# Side-chain replacements in a minibinder for a TusE/DsrC/DsvC family protein

The target is a TusE/DsrC/DsvC family sulfur relay protein from Gammaproteobacteria.

Target sequence: MSDSGDFIEQYDRPAVSDPSDPFAGLDPWDEEKARQLAAEEGIELTDDHWQILRALRAHYAEREGKLQAVETLRFMEEQVRSHQLKDLYKLFPNGPVRQATKIAGIPTPHEAVDPHFGSVM

Starting binder: SEAELEILLVFFEALDYFRRNGQEEIFDAVIEMYEEFMETGDIEEILERYGGRPDDAAYEEMLDRLRRIIARRRAQ

Predicted complex (target, then binder):
């Protein structure tokens, strides 16, 4: 609700926002923010992580902000040097799509997880 | 296809679960199932080879979900 900051920044931006911009409404993202989010997940980012994160943000833009869980996991698998899903899980052990989209500062696809799968039923 | 997407989603949810819970032997088995499915597209053949092993409730839930997808496809 509060003013987003410097009065000069408001004058520097066009009055018209681009509703087709998939990053509109997302928090600013940079490498420092990515490292902070990764630390919350217990991950220390390596060059292999960074390659996937940058590719994932570019992919999110190409999909116009409309990621689907299966397609996203398949895309990420292709970005791993080995092209093997098992190695993707070494980089993102607790759910590659969830962890990578969080660290990349983009929305996690809604259909990624059945909340009841594997519960102690 | 729609059935193919449903099958892949079951695999991905299972992989997340078994990795998160440290069940590495089951995780590796599900990886093998996924890789075979990506190679052949023949989920029925895969279920025949992997069904009933190991004895784990979440693994049986995964198999049951896959079986239900197959049953729906045959009915249509």
């Amino acid at each position: 609700m509060s003013d987003s900051g410097d009065f000069i920044e408001q004058y520097d931006r066009p009055a018209v926002s681009d509703p087709s911009d998939p990053f509109a409404g997302l928090d600013p993202w940079d490498e420092e923010k990515a490292r902070q989010l990764a630390a919350e997940e217990g991950i220390e980012l390596t060059d292999d992580h960074w390659q996937i994160l940058r590719a994932l943000r570019a992919h999110y833009a190409e999909r116009e902000g409309k990621l689907q869980a299966v397609e996203t996991l398949r895309f990420m698998e292709e970005q791993v040097r080995s092209h093997q899903l098992k190695d993707l899980y070494k980089l993102f052990p607790n759910g590659p799509v969830r962890q990578a989209t969080k660290i990349a500062g983009i929305p996690t696809p809604h259909e990624a997880v059945d909340p009841h799968f594997g519960s102690v039923m | 296809s729609e059935a193919e997407l449903e099958i892949l989603l079951v695999f991905f949810e299972a992989l997340d679960y078994f990795r998160r819970n440290g069940q590495e032997e089951i995780f590796d088995a599900v990886i093998e199932m996924y890789e075979e499915f990506m190679e052949t597209g023949d989920i029925e053949e895969i279920l025949e080879r992997y069904g009933g092993r190991p004895d784990d409730a979440a693994y049986e839930e995964m198999l049951d979900r896959l079986r239900r997808i197959i049953a729906r496809r045959r009915a249509q």

All structures and changes in binding described here are computer predictions, not laboratory measurements.

## 1. F27M/Y34K

Both replacements lie on the binder's second helix, where F27 rests against target Y89, and Y34 hydrogen-bonds to target E77 while touching L85. The calculation strongly disfavors the pair, and the starting design remains the incumbent. No reliable binding arrangement emerges. Losing either aromatic ring could be responsible.

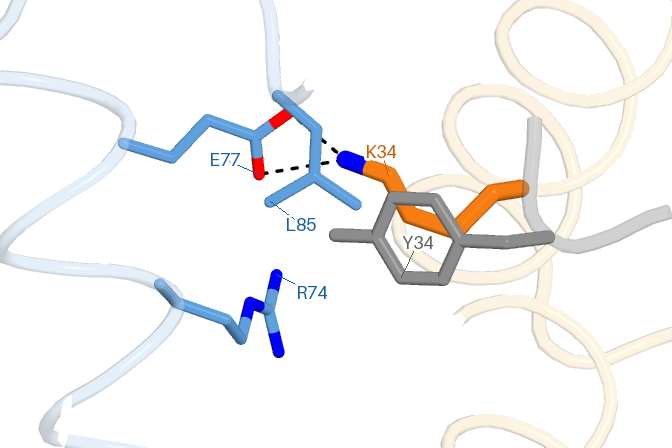
Y34K near target R74, E77 and L85, with the old side chain gray, the new one orange and the target's residues blue. Throughout, dashed lines are the polar contacts of just the one model drawn; the text follows the consensus of the predictions, so the two can differ.

## 2. F12E

On the binder's first helix, F12 lies against target V70, L73, R74 and L85. With glutamate here, the modelled interaction gets much weaker, and the design is dropped. The binder's placement becomes uncertain, plausibly because a charged carboxylate is costly to bury among these mostly nonpolar neighbors.

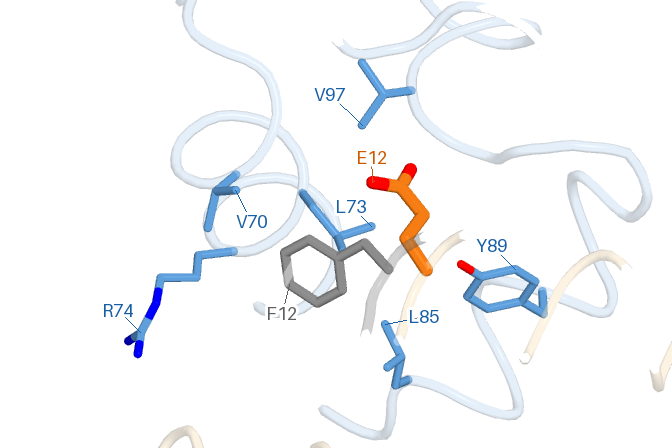
F12E among target V70, L73, R74 and L85.

## 3. D28Y

D28, on the binder's second helix, forms a salt bridge with target K86. The calculation is indifferent to its replacement, so the incumbent stays. Tyrosine leans on K86 instead, suggesting that packing along the lysine can stand in for pairing with its charge.

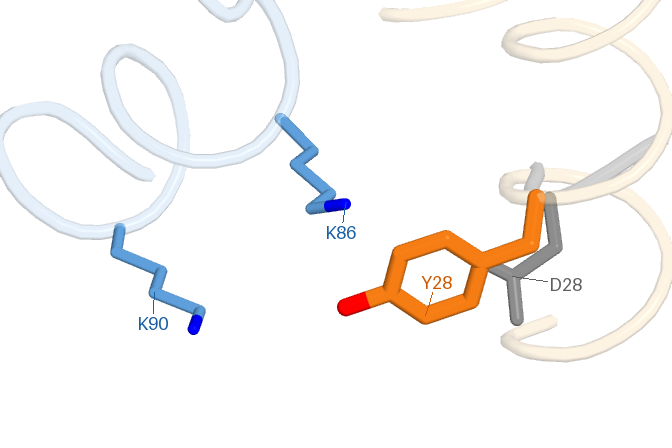
D28Y beside target K86 and K90.

## 4. F12Q/A57P

The binder again gives up the F12 ring that touches target V70, L73, R74 and L85, together with A57, a fourth-helix residue with no lasting target contact. The pair is computed to be favorable and becomes the incumbent.

Q12 hydrogen-bonds to the target backbone at A69 and V70 and packs against A69 and L73. Unlike glutamate, glutamine is neutral and can donate hydrogen bonds, which may explain why it fits here. P57 makes no steady contact, but it could influence the binder's shape, so the credit cannot be divided.

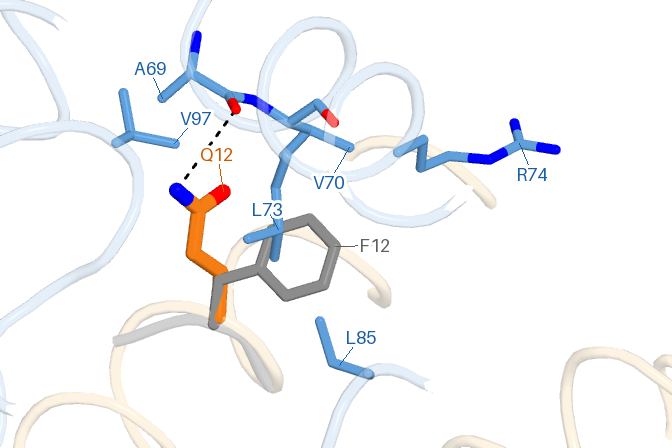
F12Q with target A69, V70, L73 and R74.

## 5. L8E

The binder's L8, on the first helix, touches target V70. Glutamate is disfavored by the calculation and is not kept.

E8 still reaches V70 and adds a salt bridge to target R74. Elsewhere, however, binder Y34 loses its hydrogen bond to target E77, and Q12 slips off A69. Binder E35 gains a hydrogen bond to the target's L85 backbone but approaches the like-charged E77. The new bonds apparently fail to repay these disturbances and the loss of leucine's nonpolar surface.

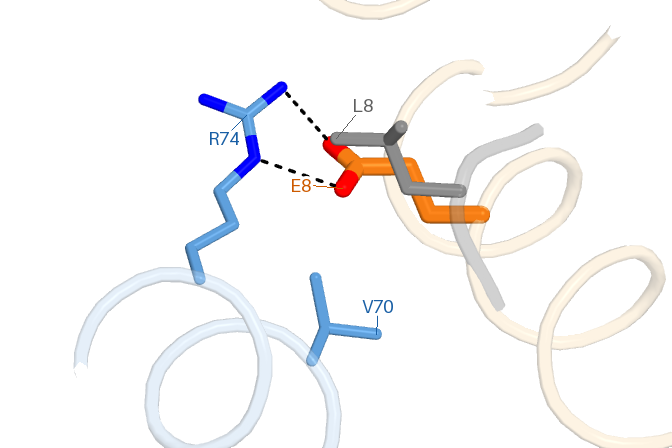
L8E next to target V70 and R74.

## 6. F27V

This design replaces only F27, the binder ring resting on target Y89. It is computed to be highly unfavorable and is discarded. No dependable complex is predicted. Valine is probably too short to cover Y89 and is also a poor helix former. The result suggests that losing F27 could have been enough to undo design 1.

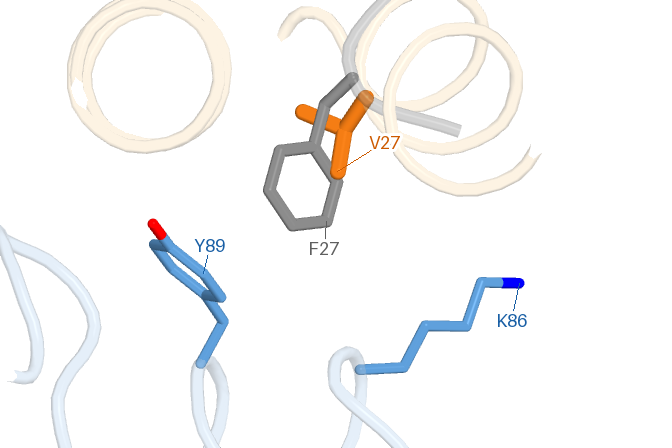
F27V near target K86 and Y89.

## 7. L15Q/D16Q

These first-helix neighbors both touch target Y89, and D16 also hydrogen-bonds to it and contacts target G95. The modelled interaction gets far weaker, leaving the incumbent in place. Without a trustworthy structure there are no new contacts to read. Making L15 polar, removing the D16 carboxylate, or both may spoil the fit around Y89.

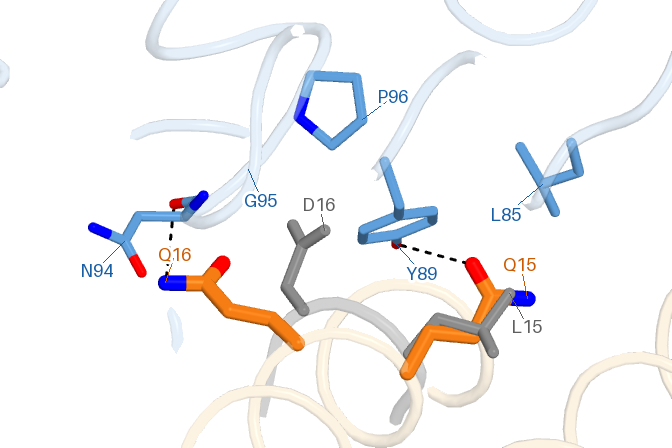
L15Q/D16Q with target L85, Y89 and G95.

## 8. Y34R

Binder Y34 hydrogen-bonds to target E77 and lies against L85. Arginine is favored by the calculation, and this design takes over as the incumbent.

R34 forms a salt bridge with E77 and preserves the L85 contact, although binder Q12 loses its hydrogen bond to the V70 backbone. Arginine probably suits the site because its long stem packs while its tip pairs with the acid. Lysine might do likewise, but design 1 tested it only alongside F27M.

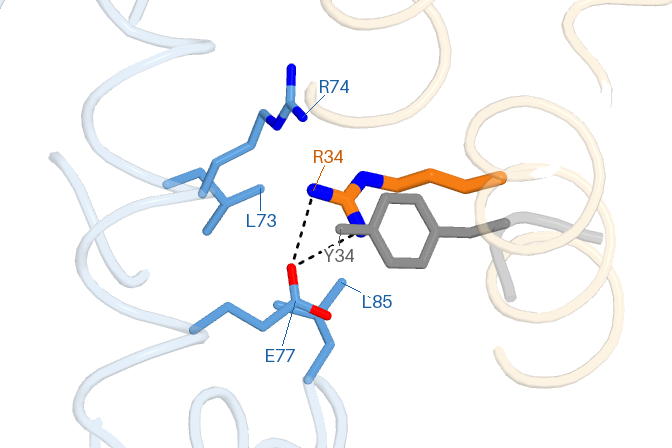
Y34R with target E77 and L85.

## 9. L5Y/E13L

On the binder's first helix, L5 only grazes target V70, while E13 touches target P115 and F117. The modelled interaction gets stronger, and both replacements enter the incumbent.

Y5 lies against target Q68 and V70 and hydrogen-bonds to E111 and the backbone of A69. L13 packs on target D114, which also regains a salt bridge to binder R65 that was present at the start. Tyrosine's greater reach and the removal of a negative charge near D114 are both plausible causes, though neither is tested alone.

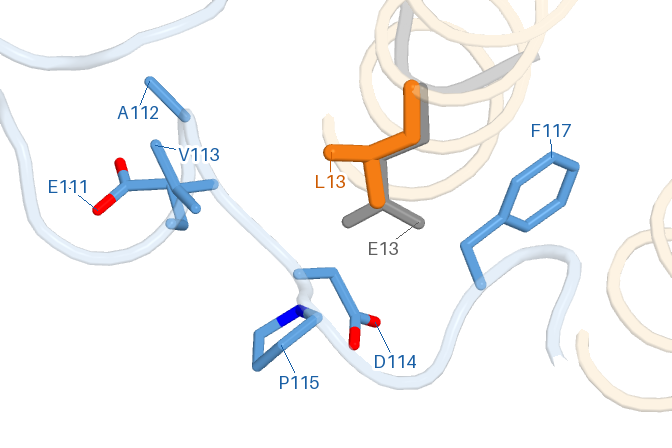
E13L beside target D114, P115 and F117.

## 10. L13M/R34N

In the incumbent, L13 touches target D114, and R34 pairs with target E77 while packing on L85. This combination is computed to be unfavorable and is set aside. M13 keeps the D114 contact, whereas the short, neutral N34 loses the salt bridge and scarcely reaches L85. That makes position 34 the likelier cause, although methionine may contribute.

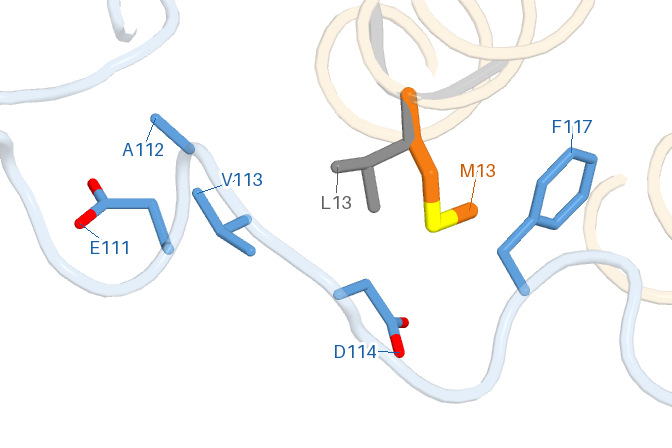
L13M near target V113, D114 and F117.

## 11. M38L

M38, on the binder's second helix, rests against target R74. The modelled interaction is essentially unchanged, and methionine stays. L38 only brushes R74, while binder Y5 gains a hydrogen bond to the target's V70 backbone and binder E35 nears the like-charged E77. Either the R74 contact matters little or these shifts cancel.

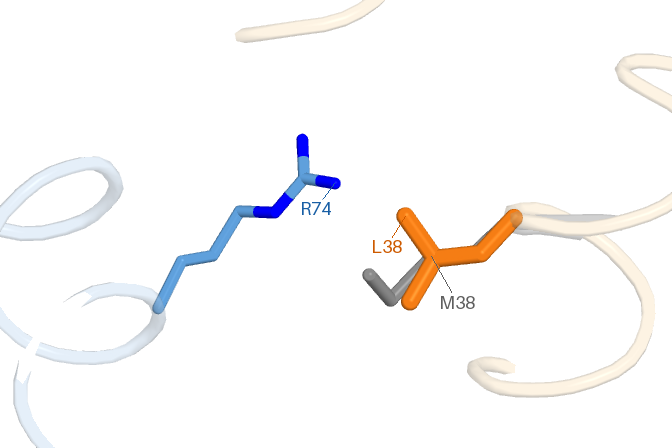
M38L beside target R74.

## 12. R20A/M38L

The binder's first-helix R20 skims target P93 and N94, and M38 touches target R74. Replacing both is computed to be neutral, so neither is carried forward. A20 settles against N94, L38 again mostly withdraws from R74, and Y5 again bonds to the V70 backbone. Since M38L alone was also neutral, the long R20 side chain seems dispensable.

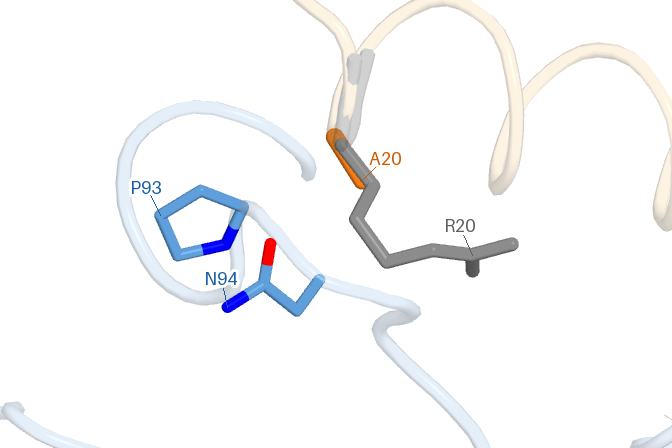
R20A near target P93 and N94.

## 13. L13Y

Binder L13 sits against target D114. Tyrosine is neither favored nor disfavored by the calculation, and the incumbent holds. Y13 touches target V113, D114 and F117 and hydrogen-bonds to the backbone of E111. These added contacts bring no predicted gain, possibly because binder E35 also moves close to the like-charged target E77.

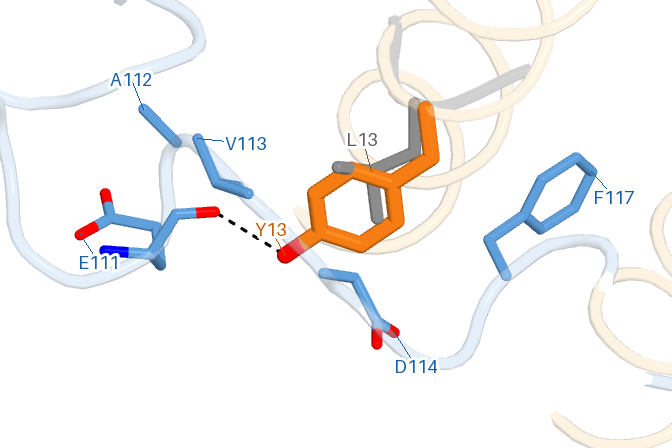
L13Y with target E111, V113, D114 and F117.

## 14. M38R

This design returns to M38 and its contact with target R74. The modelled interaction stays about level, and the replacement is not adopted. R38 makes a salt bridge to target E77 but sits near the positive R74, while binder E35 also approaches E77. Attraction and repulsion may roughly balance.

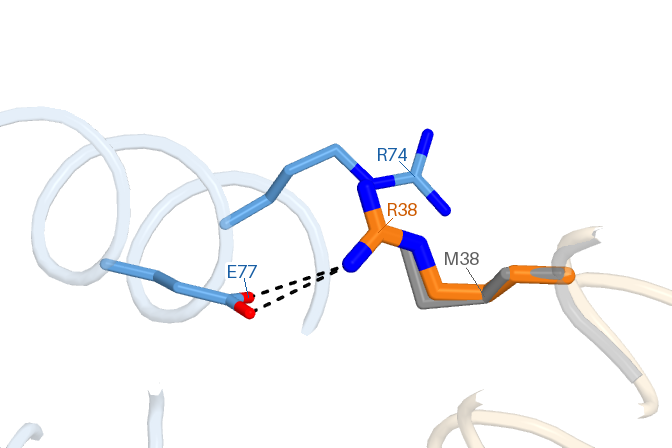
M38R with target R74 and E77.

## 15. L15Q/D16N

Binder L15 packs on target Y89, and D16 hydrogen-bonds to Y89 and touches G95. The calculation heavily disfavors the design, which is dropped.

The binder adopts a different position on the target. Q15 barely reaches target P93, N94 and G95, while N16 hydrogen-bonds to R98 and the backbone of V120. As in design 7, disrupting the contacts with Y89 seems to unseat the binder. Both designs contain L15Q, but both also remove D16, so the blame remains unassigned.

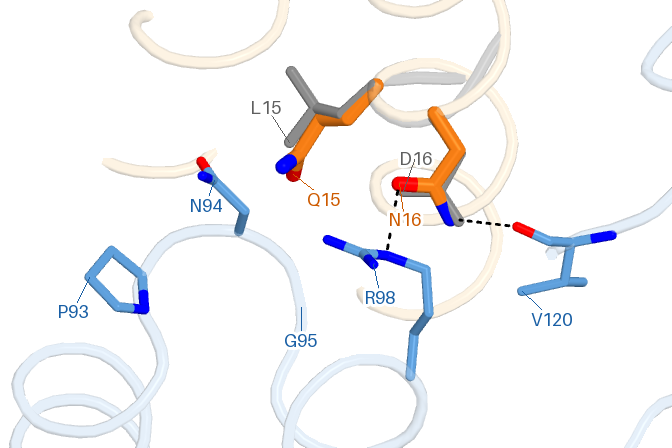
L15Q/D16N near target P93, N94, G95, R98 and V120, with the old binder laid onto the new pose.

## 16. R19E/A58I

R19, on the binder's first helix, lies against target Y89 and P93, and A58, on the fourth, lightly touches target F117 and G118. The pair is computed to make no appreciable difference and is not retained.

E19 keeps both contacts despite the reversed charge, suggesting that packing matters more than charge here. I58 fits more closely against F117 and G118, binder L13 reaches F117, and Y5 bonds to the V70 backbone. The contacts do not explain why no gain follows.

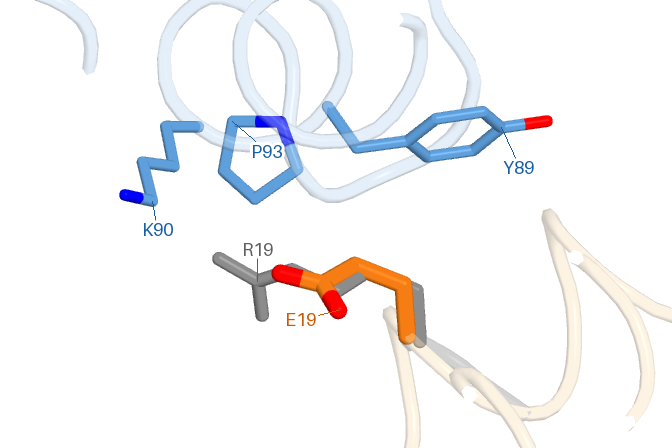
R19E with target Y89, K90 and P93.

## What this target wants from a binder

The best design overall is design 9, which carries L5Y/F12Q/E13L/Y34R/A57P. Its complex is confidently modelled, and its predicted interaction is much stronger than that of the starting binder.

Final binder: SEAEYEILLVFQLALDYFRRNGQEEIFDAVIEMREEFMETGDIEEILERYGGRPDDPAYEEMLDRLRRIIARRRAQ

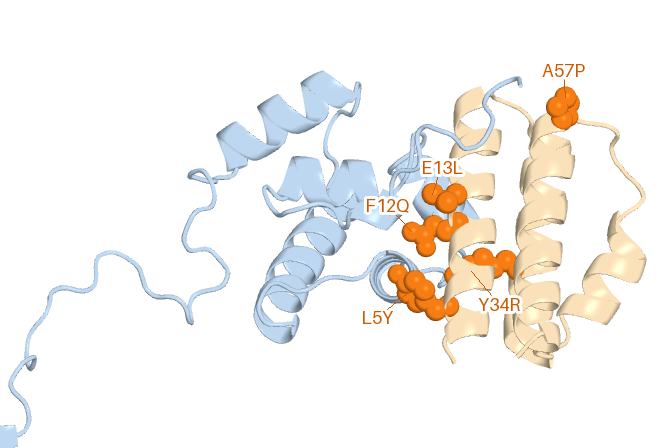
The final complex, with the target pale blue, the binder pale orange and the side chains that differ from the start as orange spheres.

The predictions favor keeping the binder's cluster around target Y89: an aromatic ring at 27, together with nonpolar L15 and hydrogen-bonding D16. They also favor a long, positive side chain at 34 that reaches both target E77 and L85.

Near target A69 and V70, the favored binder has tyrosine at 5, leucine at 8 and neutral glutamine at 12. Beside target D114, uncharged leucine or tyrosine serves at 13. The evidence for Y5, Q12 and L13 comes from paired replacements. Binder A14, Y17, E61, M62 and R65 surround target F117 in the model, but their importance is untested.

Binder positions 19, 20, 28, 38 and 58 appear tolerant of the replacements tried. The predictions argue against glutamate at 8 or 12, against a small side chain at 27, and against changing L15 and D16 together to amides. A new salt bridge or a longer list of contacts does not by itself make the modelled interaction stronger.